The surface this nanobody covers is a patchwork of short strands and loops on a DUF2190 family protein from Hyphomicrobiales, or possibly on one domain of it. It is mostly polar, rich in serine, threonine and asparagine, with a few nonpolar side chains among them.

Target sequence: MTMKNFRQPGKTVTCTAPSGGVLSSQALAIGDLFGISAVTAAEGEPFELGIEGVYELPKAAGAIAEGVKVYWSSANGNVTTTASGNKLIGHAIGARADADTTANVRLSN

Starting nanobody: QVQLVESGGGLVQAGGSLRLSCAASGFPVSNFRMYWYRQAPGKEREWVAAINPGGGNTEYADSVKGRFTISRDNAKNTVYLQMNSLKPEDTAVYYCYVFIGRDYWGQGTQVTVSA

Residues are numbered sequentially along each chain, not by an antibody scheme. All the structures and binding outcomes here come from computation, and none has been measured.

At the start, the binder's Phe32 in CDR1 rests against target Gln26. In CDR2, Asn52 hydrogen-bonds to target Asn76, while Pro53 lies against Asn76 and Gly77. In CDR3, Phe99 meets target Glu56, Leu57, Pro58 and Thr102. Each round edits the best design so far, called the reference, and is judged against it.

## Round 1: N31T

The binder's Asn31, in CDR1, has no steady contact with the target. N31T moves predicted binding up, and the variant becomes the reference. Thr31 only grazes target Gln26, which hardly explains the gain. Its branched side chain may help settle the loop next to Phe32.

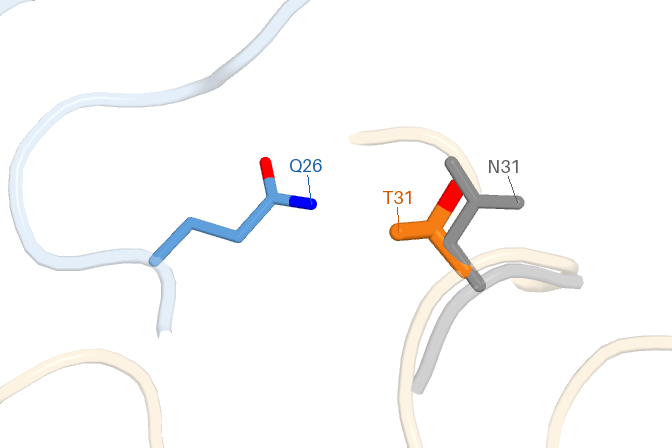
N31T beside target Gln26, with the old side chain in gray, the new one in orange and the target in blue. Here and below, any dashes link polar atoms that lie close in one sampled model; the text counts only contacts that most of the models share.

## Round 2: P53Y

Pro53, in the binder's CDR2, sits against target Asn76 and Gly77. With P53Y in place, the binder is predicted to underperform the reference by a wide margin, so proline stays. The variant has no reliable bound pose. Tyrosine is much larger and lacks the ring that restrains proline's backbone, so it may disturb both the fit and the loop's shape.

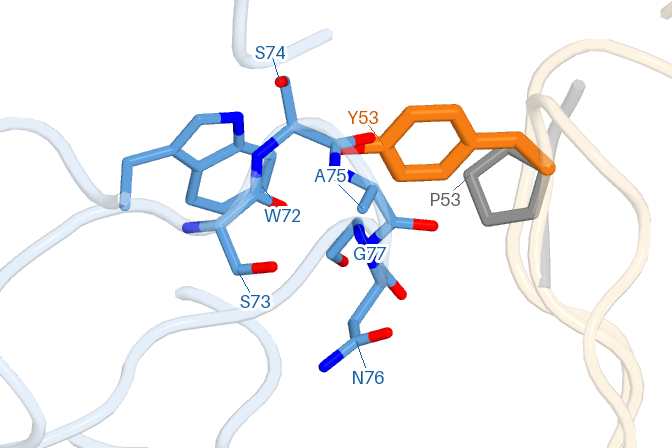
P53Y laid onto the reference pose, with target residues Trp72 through Gly77.

## Round 3: G54N, G55S and D103E

Gly54 and Gly55 in CDR2 and Asp103 in CDR3 all lack steady target contacts. Together, G54N, G55S and D103E are predicted to be beneficial for binding, and all three are carried forward.

Asn54 and Ser55 still make no lasting contact, but Glu103 hydrogen-bonds to target Thr101 and lies against Thr102. Glutamate is one carbon longer than aspartate, which plausibly brings its carboxylate within reach. Because the edits arrive together, none can be credited alone.

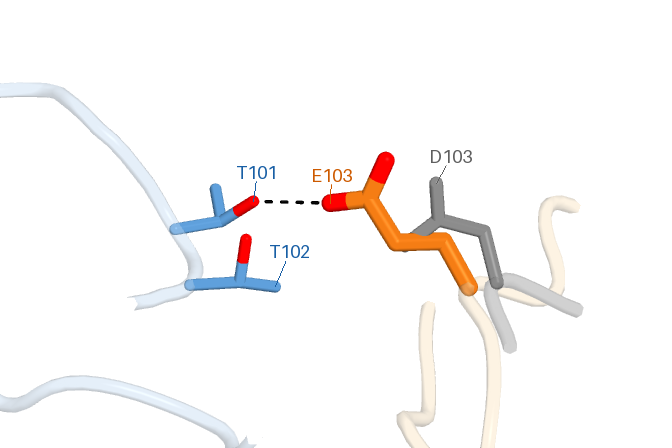
D103E with target Thr101 and Thr102.

## Round 4: I100N

The binder's Ile100, in CDR3, brushes target Ser24 and Ser25. Following I100N, the modelled complex shows severely impaired binding, and the edit is dropped. No dependable pose emerges. Asparagine might seem a natural partner for serines, but the nonpolar bulk of isoleucine may be needed to shape CDR3 or to cover the adjoining target surface.

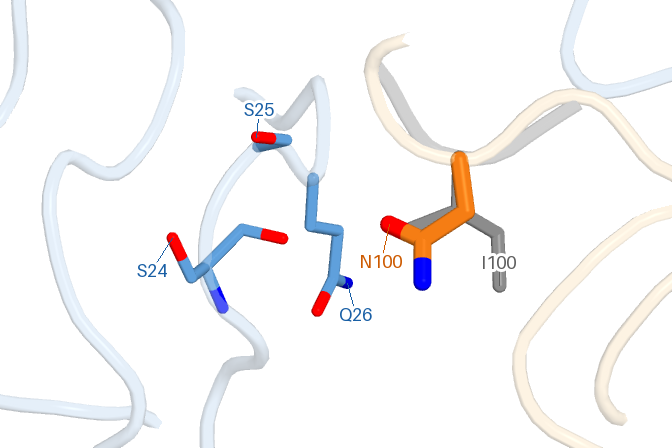
I100N with target Ser24, Ser25 and Gln26.

## Round 5: Y35Q

Tyr35, at the end of the binder's CDR1, lightly touches target Asn78. The interaction made by the Y35Q variant gains predicted strength, making it the new reference. Gln35 has no steady target contact, but the binder's Pro53 now also rests on target Ala75. Removing the bulky ring may let CDR2 settle more closely against that loop.

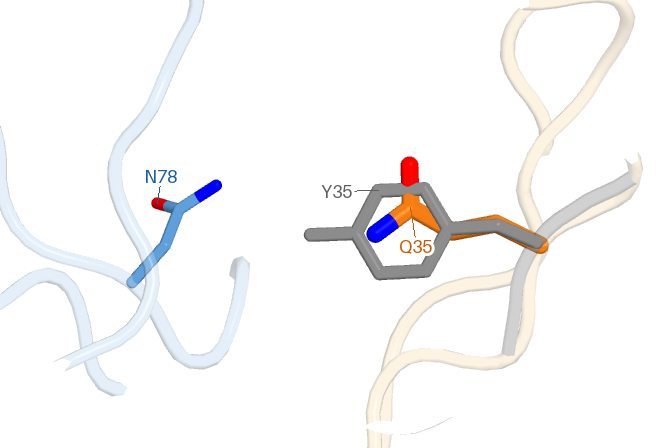
Y35Q with target Asn78.

## Round 6: F99W

The binder's Phe99, in CDR3, lies against target Glu56, Leu57, Pro58 and Thr102. The F99W variant is expected to bind more weakly than the reference and is set aside.

Trp99 keeps three of those partners but loses Leu57. Elsewhere, the binder's Glu103 lets go of target Thr101 and Thr102, and Asn52 loses a contact it had with target Ala75. The larger ring probably fits only by shifting the binder.

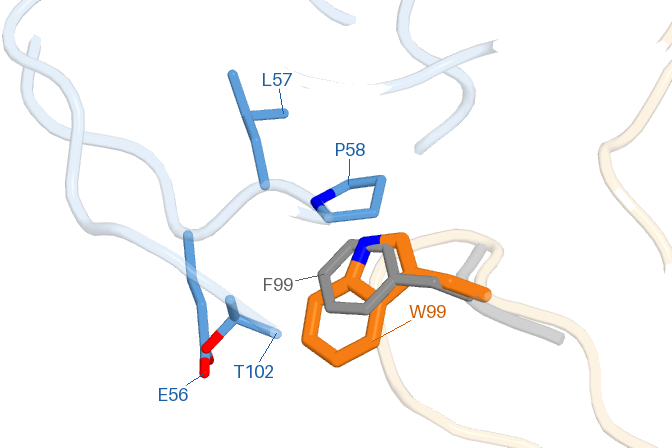
F99W with target Glu56, Leu57, Pro58 and Thr102.

## Round 7: R33S

Arg33, in the binder's CDR1, makes glancing contact with target Asn76 and Asn78. R33S sends predicted binding sharply down, so arginine is retained. Ser33 still grazes Asn76 but no longer reaches Asn78. That small difference does not account for so large a loss, and arginine's length or charge may matter in ways the contacts do not show.

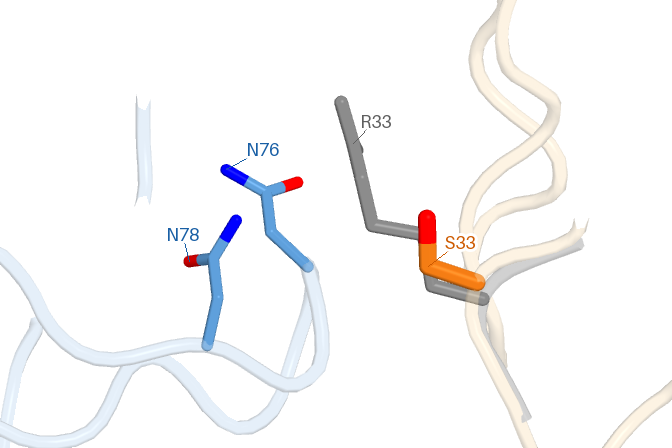
R33S with target Asn76 and Asn78.

## Round 8: P53A

The binder's Pro53 now rests on target Ala75 and Asn76. With P53A in place, the binder falls far short of the reference in the prediction, and the edit is discarded.

Ala53 touches Asn76 and forms a backbone-to-backbone hydrogen bond with it. The binder's Asn54 and Ser55 add hydrogen bonds to the backbone of target Ser74 and Ala75, respectively, and Asn54 leans on Ala75. However, positions 52 and 53 no longer pack against Ala75, and Glu103 loses target Thr102. The loop seems to rearrange without proline, and extra hydrogen bonds, which compete with water, need not repay the lost fit.

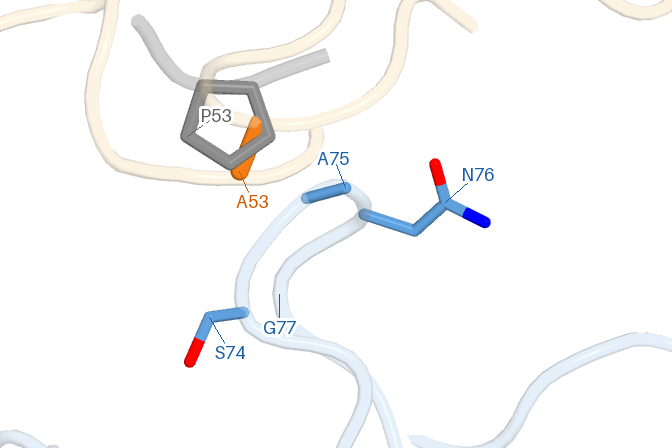
P53A with target Ser74, Ala75, Asn76 and Gly77.

## Round 9: F32S

Phe32, in the binder's CDR1, lies against target Leu23 and Gln26 in the current reference. For predicted binding, F32S is highly detrimental, and phenylalanine stays. The variant cannot be placed on the target with confidence. Small, polar serine presumably leaves bare the leucine and glutamine side chains that the ring covered.

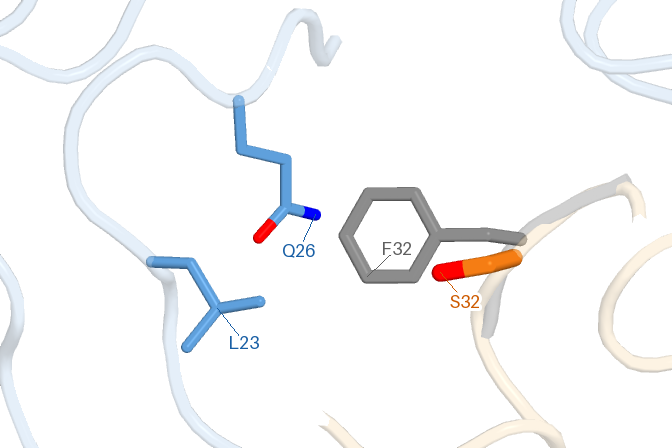
F32S with target Leu23 and Gln26.

## Round 10: Y97R

The binder's Tyr97, at the base of CDR3, skims target Thr101 and Thr102. Following Y97R, the complex is predicted to show impaired binding, and the reference stands. Arg97 gains a hydrogen bond to Thr101, while the binder's Glu103 stops resting on Thr102. The flexible, positive side chain may draw the glutamate out of position or give less support than the ring did.

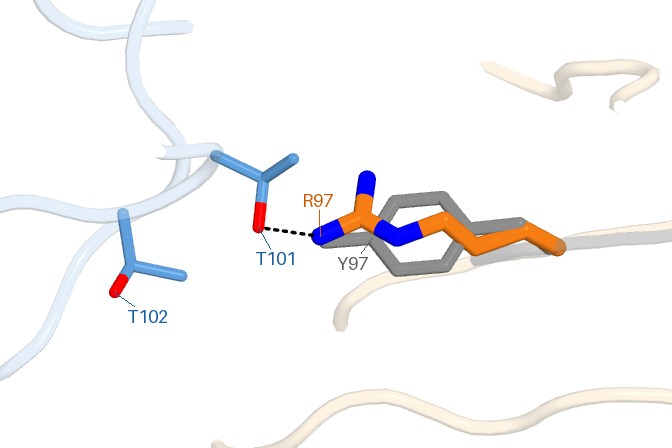
Y97R with target Thr101 and Thr102.

## Round 11: F32H

This edit puts a smaller aromatic ring in place of the binder's Phe32, which covers target Leu23 and Gln26. The modelled interaction of the F32H variant loses much of the reference's strength, so it is not kept. His32 only grazes both residues, and although the binder's Phe27 now presses on Leu23, that does not compensate. Aromatic character alone seems insufficient when the ring is smaller and more polar.

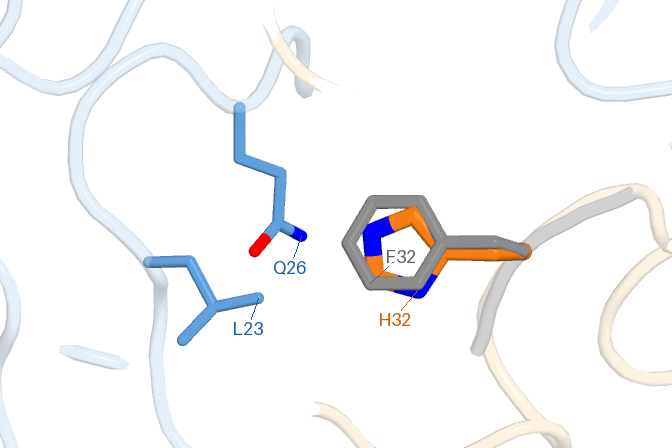
F32H with target Leu23 and Gln26.

## Round 12: P53L

Here leucine replaces the binder's Pro53, which lies on target Ala75 and Asn76. The P53L variant is expected to show weaker binding than the reference, and proline remains.

Leu53 contacts Asn76 and Gly77, and both it and the binder's Asn52 lose Ala75. The penalty is milder than for alanine or tyrosine. A medium-sized nonpolar side chain may replace some of proline's packing, though none of the three can reproduce its backbone restraint.

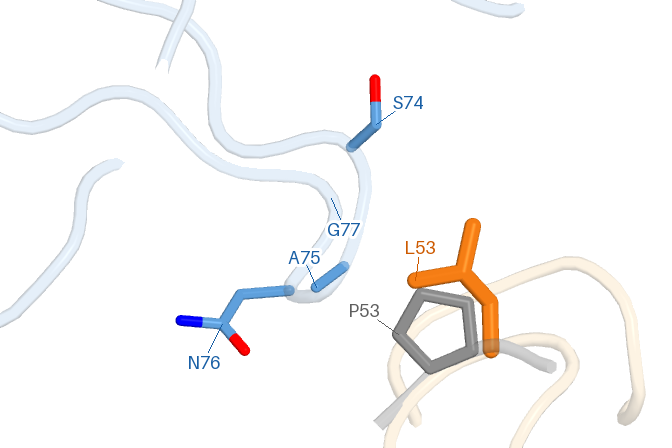
P53L with target Ser74, Ala75, Asn76 and Gly77.

## Round 13: F99L

The binder's Phe99 spans target Glu56, Leu57, Pro58 and Thr102. F99L brings predicted binding far down and is not carried forward. No trustworthy pose is found. Leucine is nonpolar too, but lacks the flat aromatic face that sits well against a proline ring. Since tryptophan costs less, that face probably matters at this site.

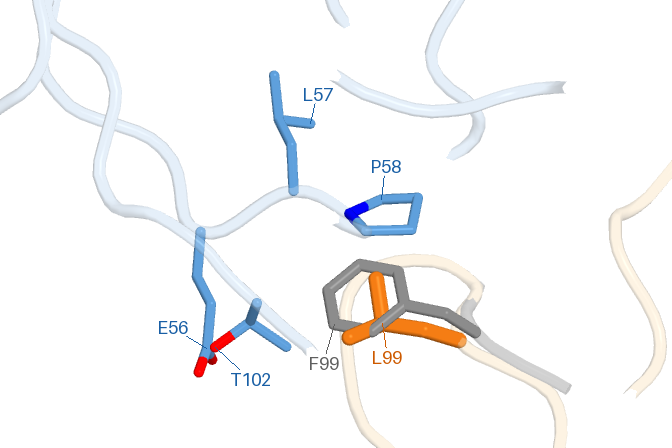
F99L with target Glu56, Leu57, Pro58 and Thr102.

## Round 14: N52Y, G101N and E103Y

In CDR2, Asn52 touches target Ala75 and hydrogen-bonds to Asn76. In CDR3, Gly101 grazes target Ser25, while Glu103 hydrogen-bonds to target Thr101 and rests on Thr102. With N52Y, G101N and E103Y in place, the binder is predicted to do far worse than the reference, and all three are dropped.

The bound pose is uncertain. Two hydrogen-bonding residues give way to bulky rings and a flexible glycine is lost, so any of the edits could be responsible.

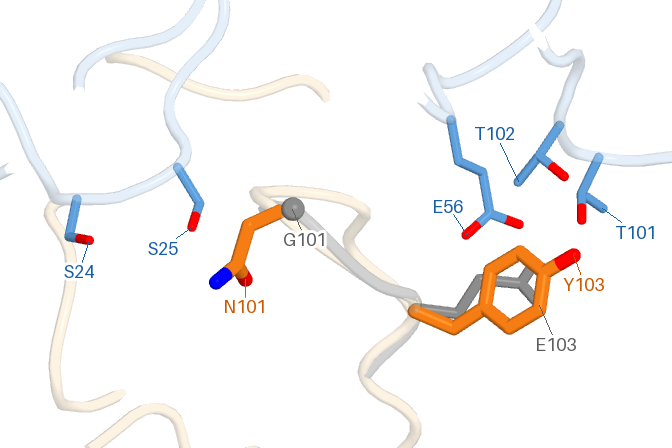
E103Y and G101N laid onto the reference pose, with target Ser24, Ser25, Glu56, Thr101 and Thr102.

## Round 15: F99K

Lysine now takes the place of the binder's Phe99, whose partners are target Glu56, Leu57, Pro58 and Thr102. F99K is computed to be strongly detrimental to binding, leaving the reference unchanged. The variant has no convincing pose. A salt bridge to Glu56 is conceivable, but a thin, charged chain probably cannot replace the ring's broad contact.

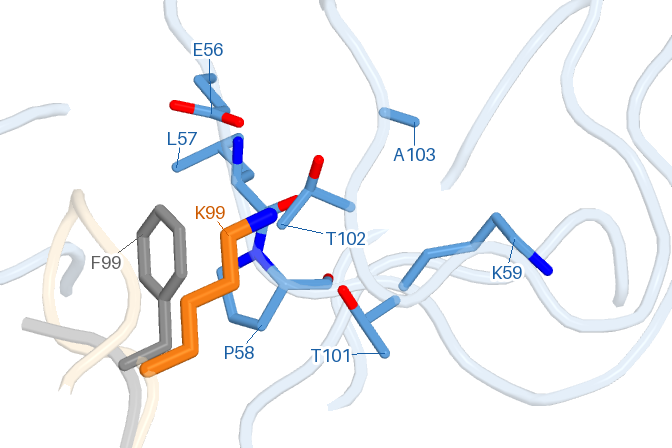
F99K laid onto the reference pose, with target Glu56 through Lys59 and Thr101 through Ala103.

## Round 16: F27V, N52H and I100S

The binder's Phe27, in CDR1, brushes target Leu23, against which Ile100 in CDR3 now packs. Asn52 in CDR2 touches target Ala75 and hydrogen-bonds to Asn76. Following F27V, N52H and I100S, the complex shows greatly impaired binding in the prediction, and none is kept.

No reliable pose is obtained. The edits shrink two nonpolar side chains near Leu23 and replace a hydrogen-bonding amide. I100S resembles the earlier unfavorable I100N, but its share cannot be separated here.

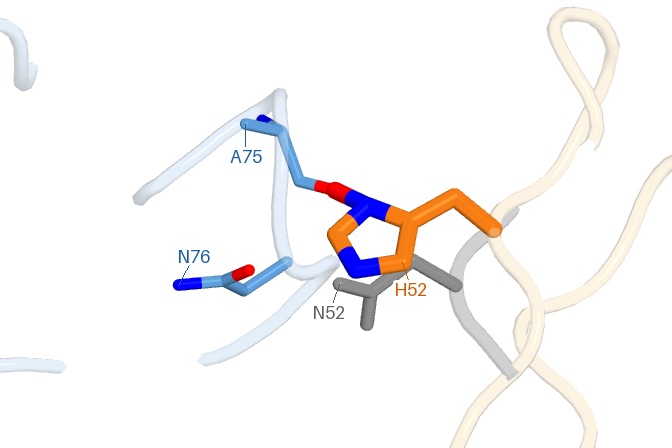
N52H with target Ala75 and Asn76.

## Round 17: F32I

Isoleucine replaces the binder's Phe32, the ring lying over target Leu23 and Gln26. The interaction made by the F32I variant is predicted to be far weaker than the reference's, and the edit is left out.

Ile32 keeps both contacts, and the binder's Phe27, Thr31 and Trp105 gain packing against target Leu23, Gly20 and Thr101, respectively. Yet the binder's Pro53 comes away from target Ala75 and Asn76. The branched side chain may tilt the binder, suggesting that phenylalanine's shape matters as well as its nonpolar character.

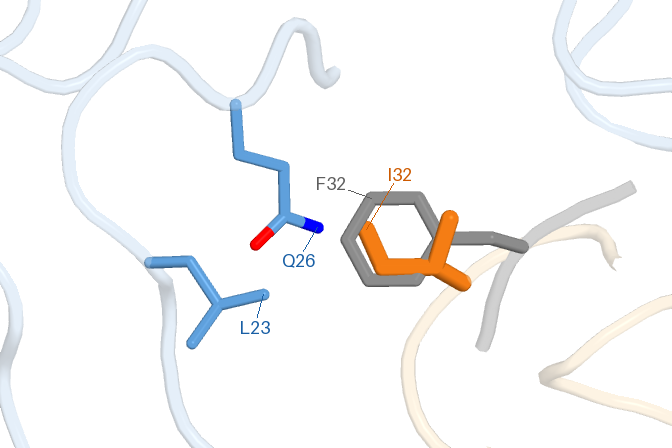
F32I with target Leu23 and Gln26.

## What the target wants

The best design is the reference from round 5, carrying N31T, Y35Q, G54N, G55S and D103E. It is predicted to bind far better than the starting nanobody, with a confidently modelled interface.

Final sequence: QVQLVESGGGLVQAGGSLRLSCAASGFPVSTFRMQWYRQAPGKEREWVAAINPNSGNTEYADSVKGRFTISRDNAKNTVYLQMNSLKPEDTAVYYCYVFIGREYWGQGTQVTVSA

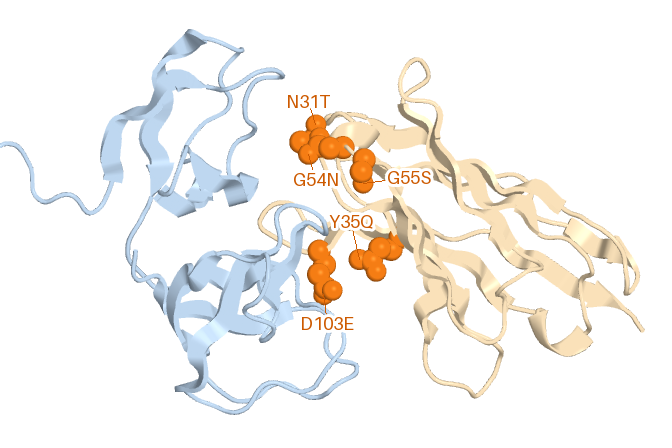
The final complex, with the target in pale blue, the binder in pale orange and side chains that differ from the start as orange spheres.

The predictions favor two phenylalanines on the binder: Phe32 over target Leu23 and Gln26, and Phe99 across target Glu56, Leu57, Pro58 and Thr102. Nonpolar Ile100 adds cover on Leu23. At the target's Ala75 and Asn76, they favor compact, rigid Pro53, accompanied by Asn52 and its hydrogen bond, although Asn52 is never changed alone.

At the target's Thr101 and Thr102, the best design uses Glu103 as a hydrogen-bond acceptor with enough reach, while framework Tyr37 rests against Thr101. Binder Arg33 and Tyr97 are worth keeping despite their light contacts. Room for improvement appears at positions that start with little or no target contact, as with threonine at 31 and glutamine at 35.

The predictions argue against resizing either phenylalanine or making it polar, replacing Pro53, or putting a small polar residue at position 100. They also discourage trading established packing for new hydrogen bonds, since even on this polar surface a close fit appears to count for more.